# Fitting a helical minibinder to a phage head closure protein

This site on a phage head closure protein from Eubacteriales poses a mixed chemical problem. Sulfur-containing and aromatic side chains, which tend to be buried, lie among acidic ones that need water or a polar partner. A binder has to accommodate both kinds on one surface.

The target sequence is: MWCDTLELGKLEIAVNDNGVEEETITTREVFCNEKSVTTNEYYQSSQNGNEIKIIFEVKQIDYEKEQFVLYENETYKIIRTYKTNSEDIELHCALKEGLA

The 68-residue minibinder starts as: GPEPNVDWSSASAAIRSLHRFYRRIGQPQAYREALREFRRENPQLDQDDAAFLTRLARYLLERWRRQQ

Modelled complex:
Amino acid sequence: MWCDTLELGKLEIAVNDNGVEEETITTREVFCNEKSVTTNEYYQSSQNGNEIKIIFEVKQIDYEKEQFVLYENETYKIIRTYKTNSEDIELHCALKEGLA
Amino acid sequence: GPEPNVDWSSASAAIRSLHRFYRRIGQPQAYREALREFRRENPQLDQDDAAFLTRLARYLLERWRRQQ
Repeated sequence: MWCDTLELGKLEIAVNDNGVEEETITTREVFCNEKSVTTNEYYQSSQNGNEIKIIFEVKQIDYEKEQFVLYENETYKIIRTYKTNSEDIELHCALKEGLA
Repeated sequence: GPEPNVDWSSASAAIRSLHRFYRRIGQPQAYREALREFRRENPQLDQDDAAFLTRLARYLLERWRRQQ
């Protein structure tokens, strides 16, 4: 049952009043399910140097190739996606590092 | 004050109505907080059960009305 939500975030670069480029994230809220990271998924991600922290399932129609997920006051980077069926897609996420 | 226009034709429709309402008033995090509270207070309810969504929808509406 789909009652949880996350925000899909798209990175945009803008120039501030001082002429300096700044990164911003524009967001859009969608329904989701949080999924546990399986032992196999965790093992594979660690071997490739990317630690998957959390997996979200969203509707394919709701995913527009955003790069980030905001969930529970954390920002995650979507490092890969997996279409599980004709309607759903998994977002495999690691914590976003080094950003303000 | 503002009042949600809830579609009670199904549990899912009611949830969508209440989620849309919380977004419209600029409080999407309050929706998420209420969901967590509901899950914490009802650990025996299966989230795949239609009763879960119906009770959650009533909980969301009651929570809003208490705050008015």

All structures and binding outcomes here come from computation, not from experiments. Each trial makes one substitution in the binder and is compared with the parent sequence, meaning the best design up to that point.

## Trial 1: I15->W

With I15->W, would the binder be expected to hold the target more firmly? No, less firmly. Tryptophan puts a bulky ring system in place of a branched aliphatic side chain on helix 1. Neither version has a reliable placement on the target, so contacts cannot explain the loss. I15 stays.

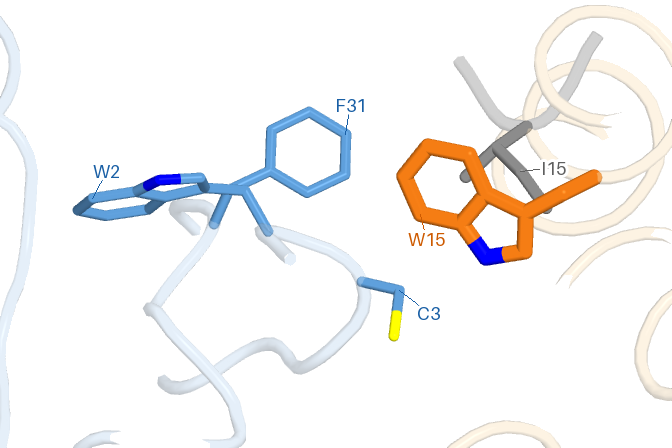
I15->W is shown with target W2, C3 and F31, with the old side chain in gray, the new one in orange and target residues in blue. Throughout, dashed lines are the polar contacts of just the one model drawn; the description keeps to bonds found in a majority of the models.

## Trial 2: R36->E

Does R36->E loosen the predicted hold on the target? Yes, it does. The substitution turns a positive charge on helix 2 negative, which may be unwelcome at an acidic site, although neither design docks clearly enough to confirm this. R36 stays.

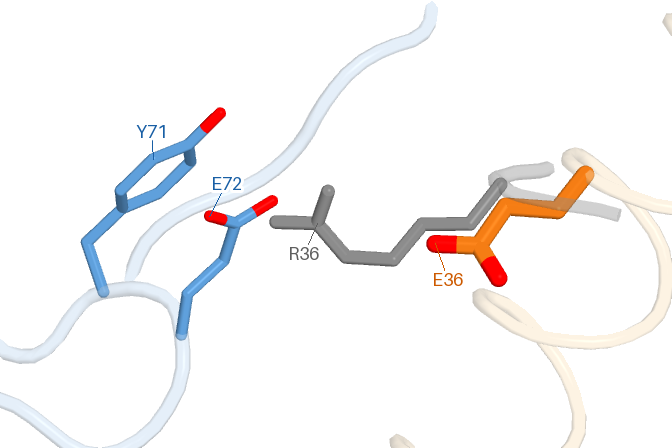
R36->E is shown with target Y71 and E72.

## Trial 3: Q29->N

Does Q29->N improve the fit at the interface? No, predicted binding worsens. This helix 2 side chain keeps its amide but becomes one carbon shorter. With both binding modes uncertain, the cause is unclear, and Q29 is retained.

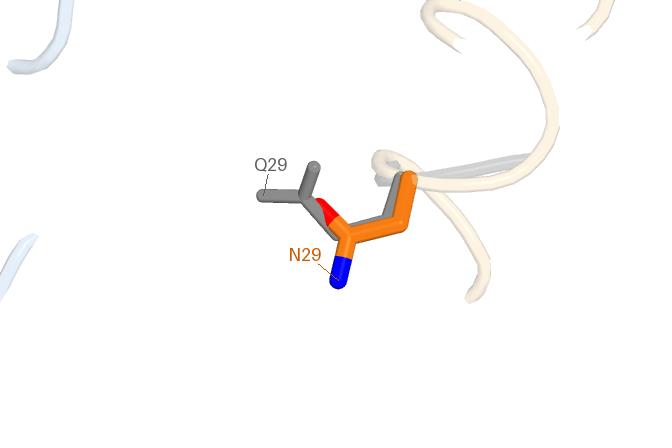
Q29->N is shown with the old binder laid onto the new pose and no target residue close enough to draw.

## Trial 4: H19->S

Does H19->S make the modelled binder stickier? No, less sticky. Helix 1 gives up an imidazole ring for a small hydroxyl group, but again there is no dependable interface to interpret. The parent sequence keeps H19.

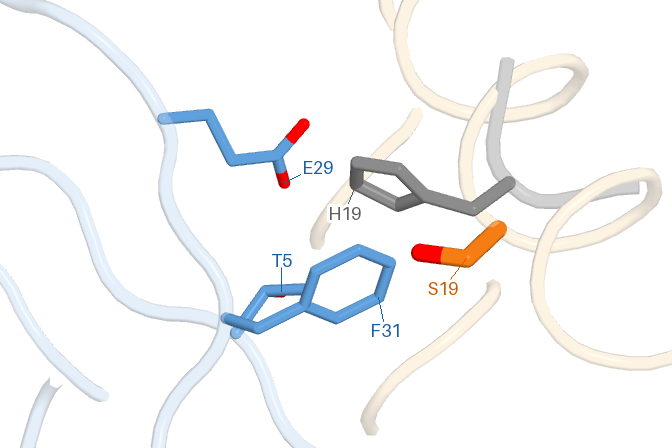
H19->S is shown with target T5, E29 and F31.

## Trial 5: S12->E

True or false: is S12->E predicted to favor binding? True, and by a wide margin. The binder now settles into a defined position, with E12 on helix 1 lying against target M1. Glutamate's longer carbon stem may reach the methionine where serine cannot, and it also tends to favor a helix more than serine does. E12 is carried forward.

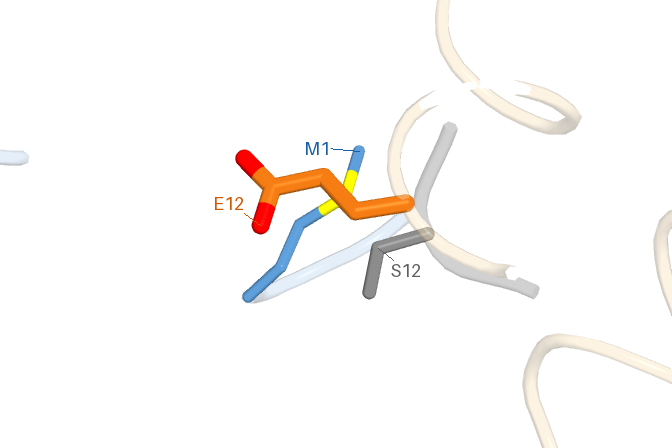
S12->E is shown with target M1.

## Trial 6: L56->F

Would L56->F give a firmer predicted grip? No, it is about as firm as before. Leucine and phenylalanine both rest against target C3 from helix 3. Elsewhere, binder I15 shifts from target M1 to C3, binder R16 leaves target M1, and binder R32 gains a salt bridge to target E72. These changes may cancel out, and the parent sequence keeps L56.

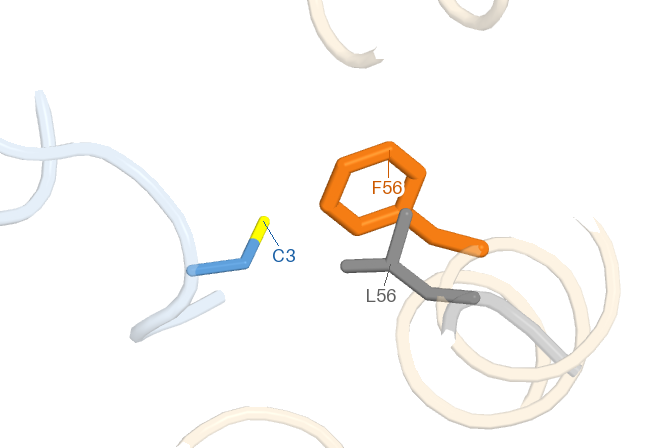
L56->F is shown with target C3.

## Trial 7: R32->S

Does R32->S reduce the computed hold? Yes, sharply. From helix 2, R32 makes a hydrogen bond to target T5 and a salt bridge to target E29. With serine, the binder no longer has a convincing placement, which suggests that this position needs reach, positive charge or both. The substitution is set aside.

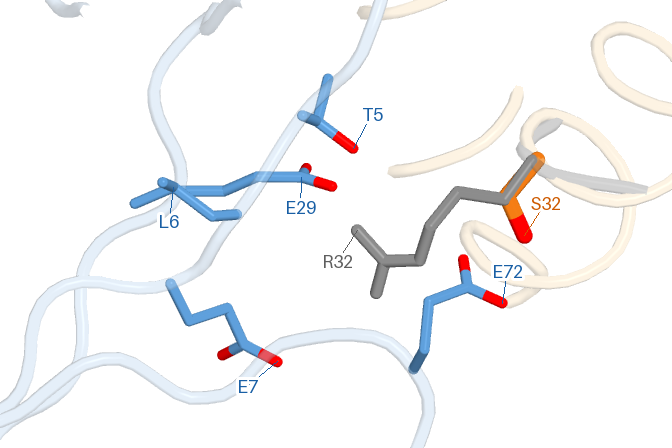
R32->S is shown with the variant laid onto the earlier design's pose, alongside target T5, L6, E7, E29 and E72.

## Trial 8: H19->R

Does H19->R make the two surfaces more complementary? No, predicted binding is far worse. H19 hydrogen-bonds to target E29 and leans on target F31, whereas the arginine variant cannot be placed reliably. Since serine also fares worse, a compact ring offering both packing and a hydrogen bond seems to suit this spot. H19 stays.

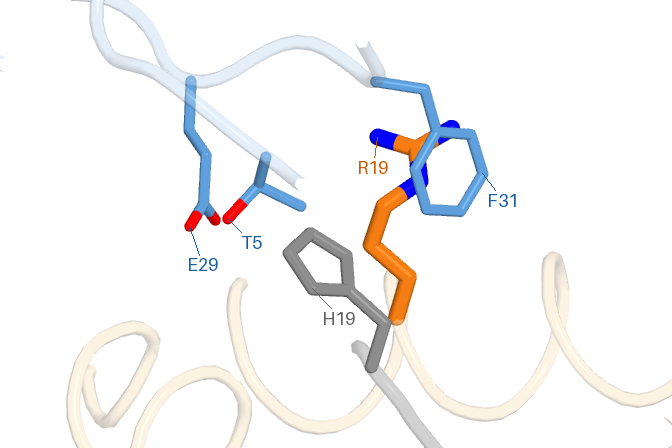
H19->R is shown with target T5, E29 and F31.

## Trial 9: F52->V

Is the binder expected to be stickier with F52->V? No, less sticky. F52 on helix 3 sits against target C3, while valine makes no consistent contact with the target. The smaller side chain probably falls short of the cysteine, and F52 is kept.

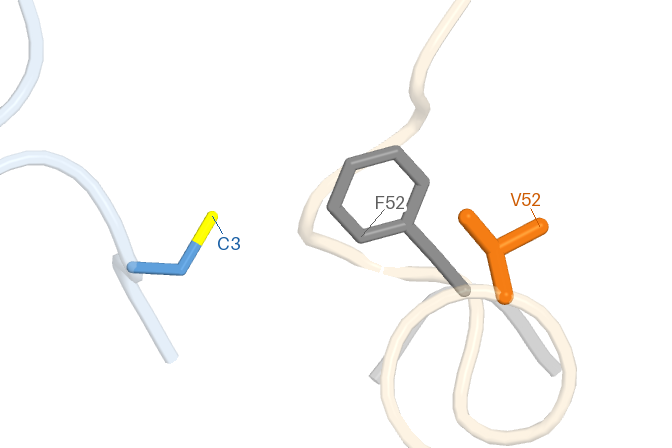
F52->V is shown with target C3.

## Trial 10: L53->A

True or false: does L53->A favor modelled binding over the parent sequence? True. L53 on helix 3 contacts target M1, whereas alanine only grazes target C3. Meanwhile, binder I15 gains contact with target C3, and binder R32 trades its salt bridge to target E29 for one to target D4, adding a hydrogen bond to the backbone of target T5. Removing bulk may let the helices seat more favorably. A53 is carried forward.

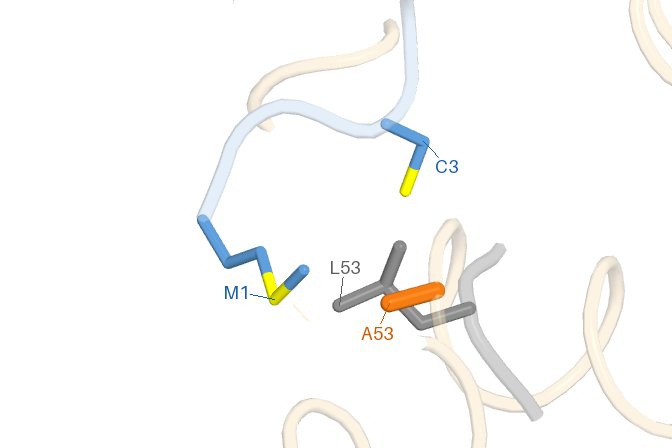
L53->A is shown with target M1 and C3.

## Trial 11: R16->F

Would the binder be predicted to hold on more tightly with R16->F? No, far less tightly. R16 on helix 1 lies against target F31, and phenylalanine touches both F31 and M1 of the target. The contacts alone do not explain the drop, though losing a flexible, positive side chain near an acidic surface might contribute. R16 stays.

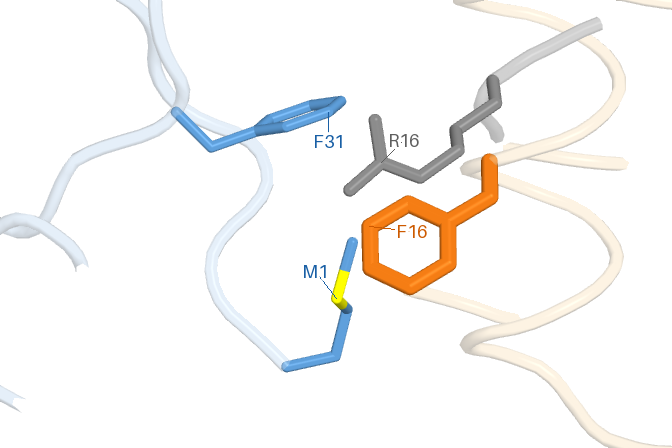
R16->F is shown with target M1 and F31.

## Trial 12: R32->K

Does R32->K weaken the predicted hold? No, the hold becomes firmer. Lysine preserves the salt bridges to target D4 and E72 and the hydrogen bond to the backbone of target T5. It gives up arginine's hydrogen bond to that threonine's side chain and its contact with target Y71.

Taken with the serine result, this suggests that a positive charge on a long side chain is what matters, and lysine's smaller tip may fit better between the acids. K32 is carried forward.

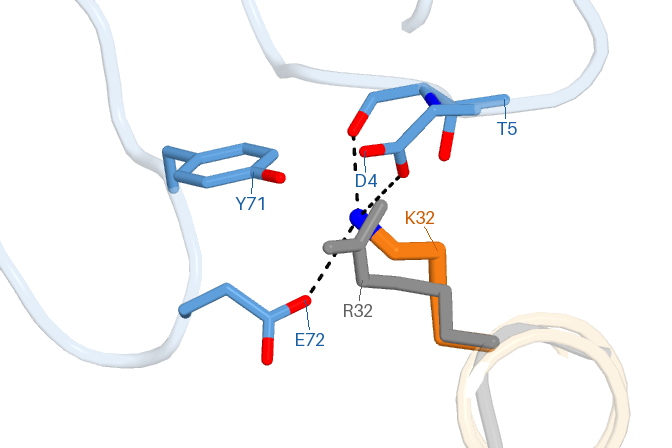
R32->K is shown with target D4, T5, Y71 and E72.

## Trial 13: R39->K

Does R39->K improve the match to the target? No, computed binding is essentially unchanged. Either side chain forms a salt bridge from helix 2 to target D4, so the shared charge may be enough. Binder Q47 gains hydrogen bonds to the backbone of target C3 and D4, with no clear benefit. R39 is retained.

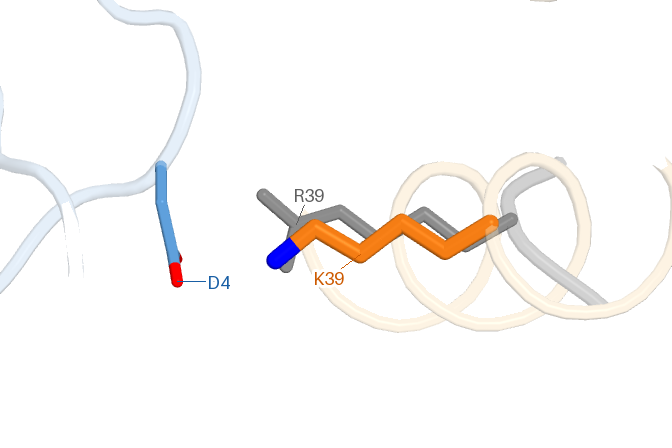
R39->K is shown with target D4.

## Trial 14: L56->F

Does L56->F make the current parent sequence stickier? Yes, it is predicted to be stickier. Position 56 contacts target C3 both before and after, but now binder Y31 and L35 also close in on that cysteine, and binder Q47 comes to rest against target W2.

The same substitution is neutral in trial 6, without A53 and K32. The small alanine about one helical turn away may leave room for the ring, although no variant separates its influence from that of K32. F56 is carried forward.

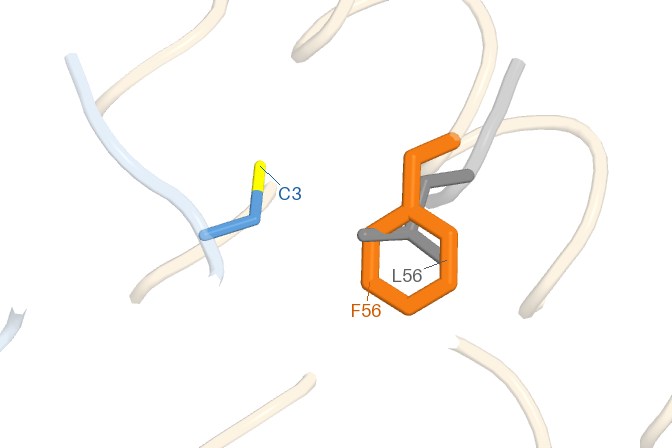
L56->F is shown with target C3.

## Trial 15: Q47->K

True or false: is Q47->K expected to favor binding? False, binding is predicted to stay about the same. From a binder loop, Q47 touches target W2 and N33, and it hydrogen-bonds to target N33 and the backbone of target C3, D4 and C32. Lysine keeps only the hydrogen bond to N33 and adds one to the backbone of target E34.

Binder D48 also loses a hydrogen bond to target W2 but escapes the nearby negative charge of target E57, which may offset some of the losses. Q47 stays.

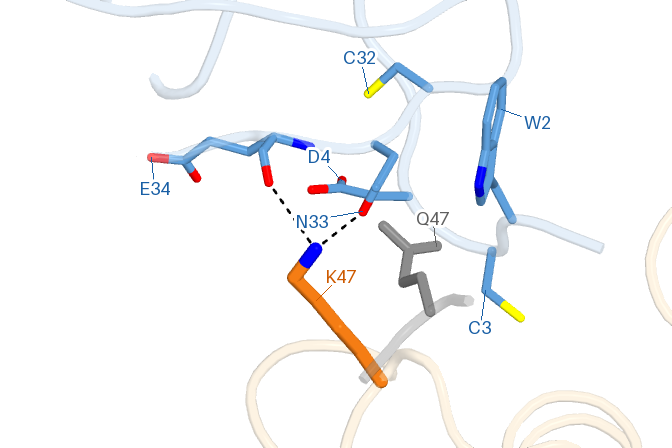
Q47->K is shown with target W2, C3, D4, C32, N33 and E34.

## Trial 16: Q47->S

Would Q47->S give a firmer modelled hold? No, it is about as firm as before. Serine loses glutamine's hydrogen bonds and merely brushes target W2 and N33. The contacts do not account for this tolerance, but polar groups that lose a partner can often bond to water instead. The parent sequence keeps Q47.

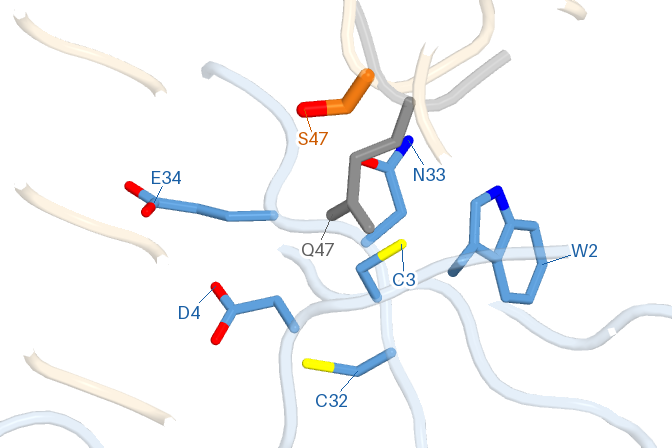
Q47->S is shown with target W2, C3, D4, C32, N33 and E34.

## S12->E/R32->K/L53->A/L56->F

The best design overall is the one from trial 14. It combines these four substitutions, has a confidently modelled interface and is predicted to bind far better than the start.

Its sequence is: GPEPNVDWSSAEAAIRSLHRFYRRIGQPQAYKEALREFRRENPQLDQDDAAFATRFARYLLERWRRQQ

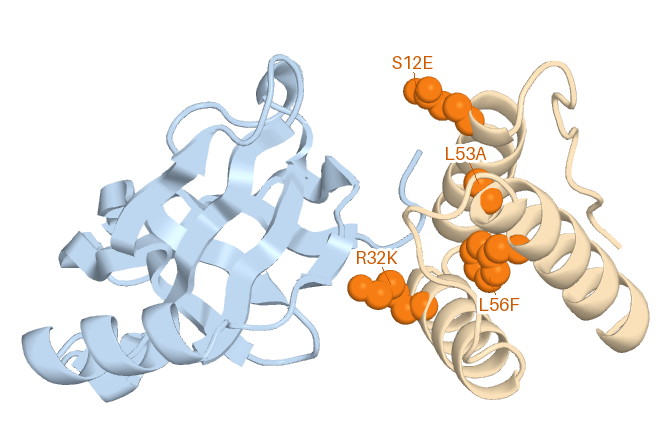
The whole final complex is shown with the target in pale blue, the binder in pale orange and the side chains of S12->E/R32->K/L53->A/L56->F as orange spheres.

## What this target wants from a binder

The predictions favor nonpolar packing around target C3, supplied by binder I15, Y31, L35, F52 and F56, with a small residue at binder position 53. The ring at 56 helps only in the design that already has A53 and K32. On helix 1, they favor E12 and I15 against target M1, and I15, R16 and H19 against target F31.

The target's acids are best met by positive charges and hydrogen bond donors. Binder K32 bridges target D4 and E72, binder R36 pairs with target E72, and binder H19 and R23 engage target E29. In the binder loop, D48 pairs with target K35, while position 47 accepts glutamine, lysine or serine about equally.

The predictions disfavor shrinking binder positions 19, 29, 32 or 52 to the short side chains tried here, reversing the charge at 36, and placing tryptophan at 15, phenylalanine at 16 or arginine at 19. They favor side chains sized to let the helices settle around the target's cysteine, with positive charges that reach the acids beside it.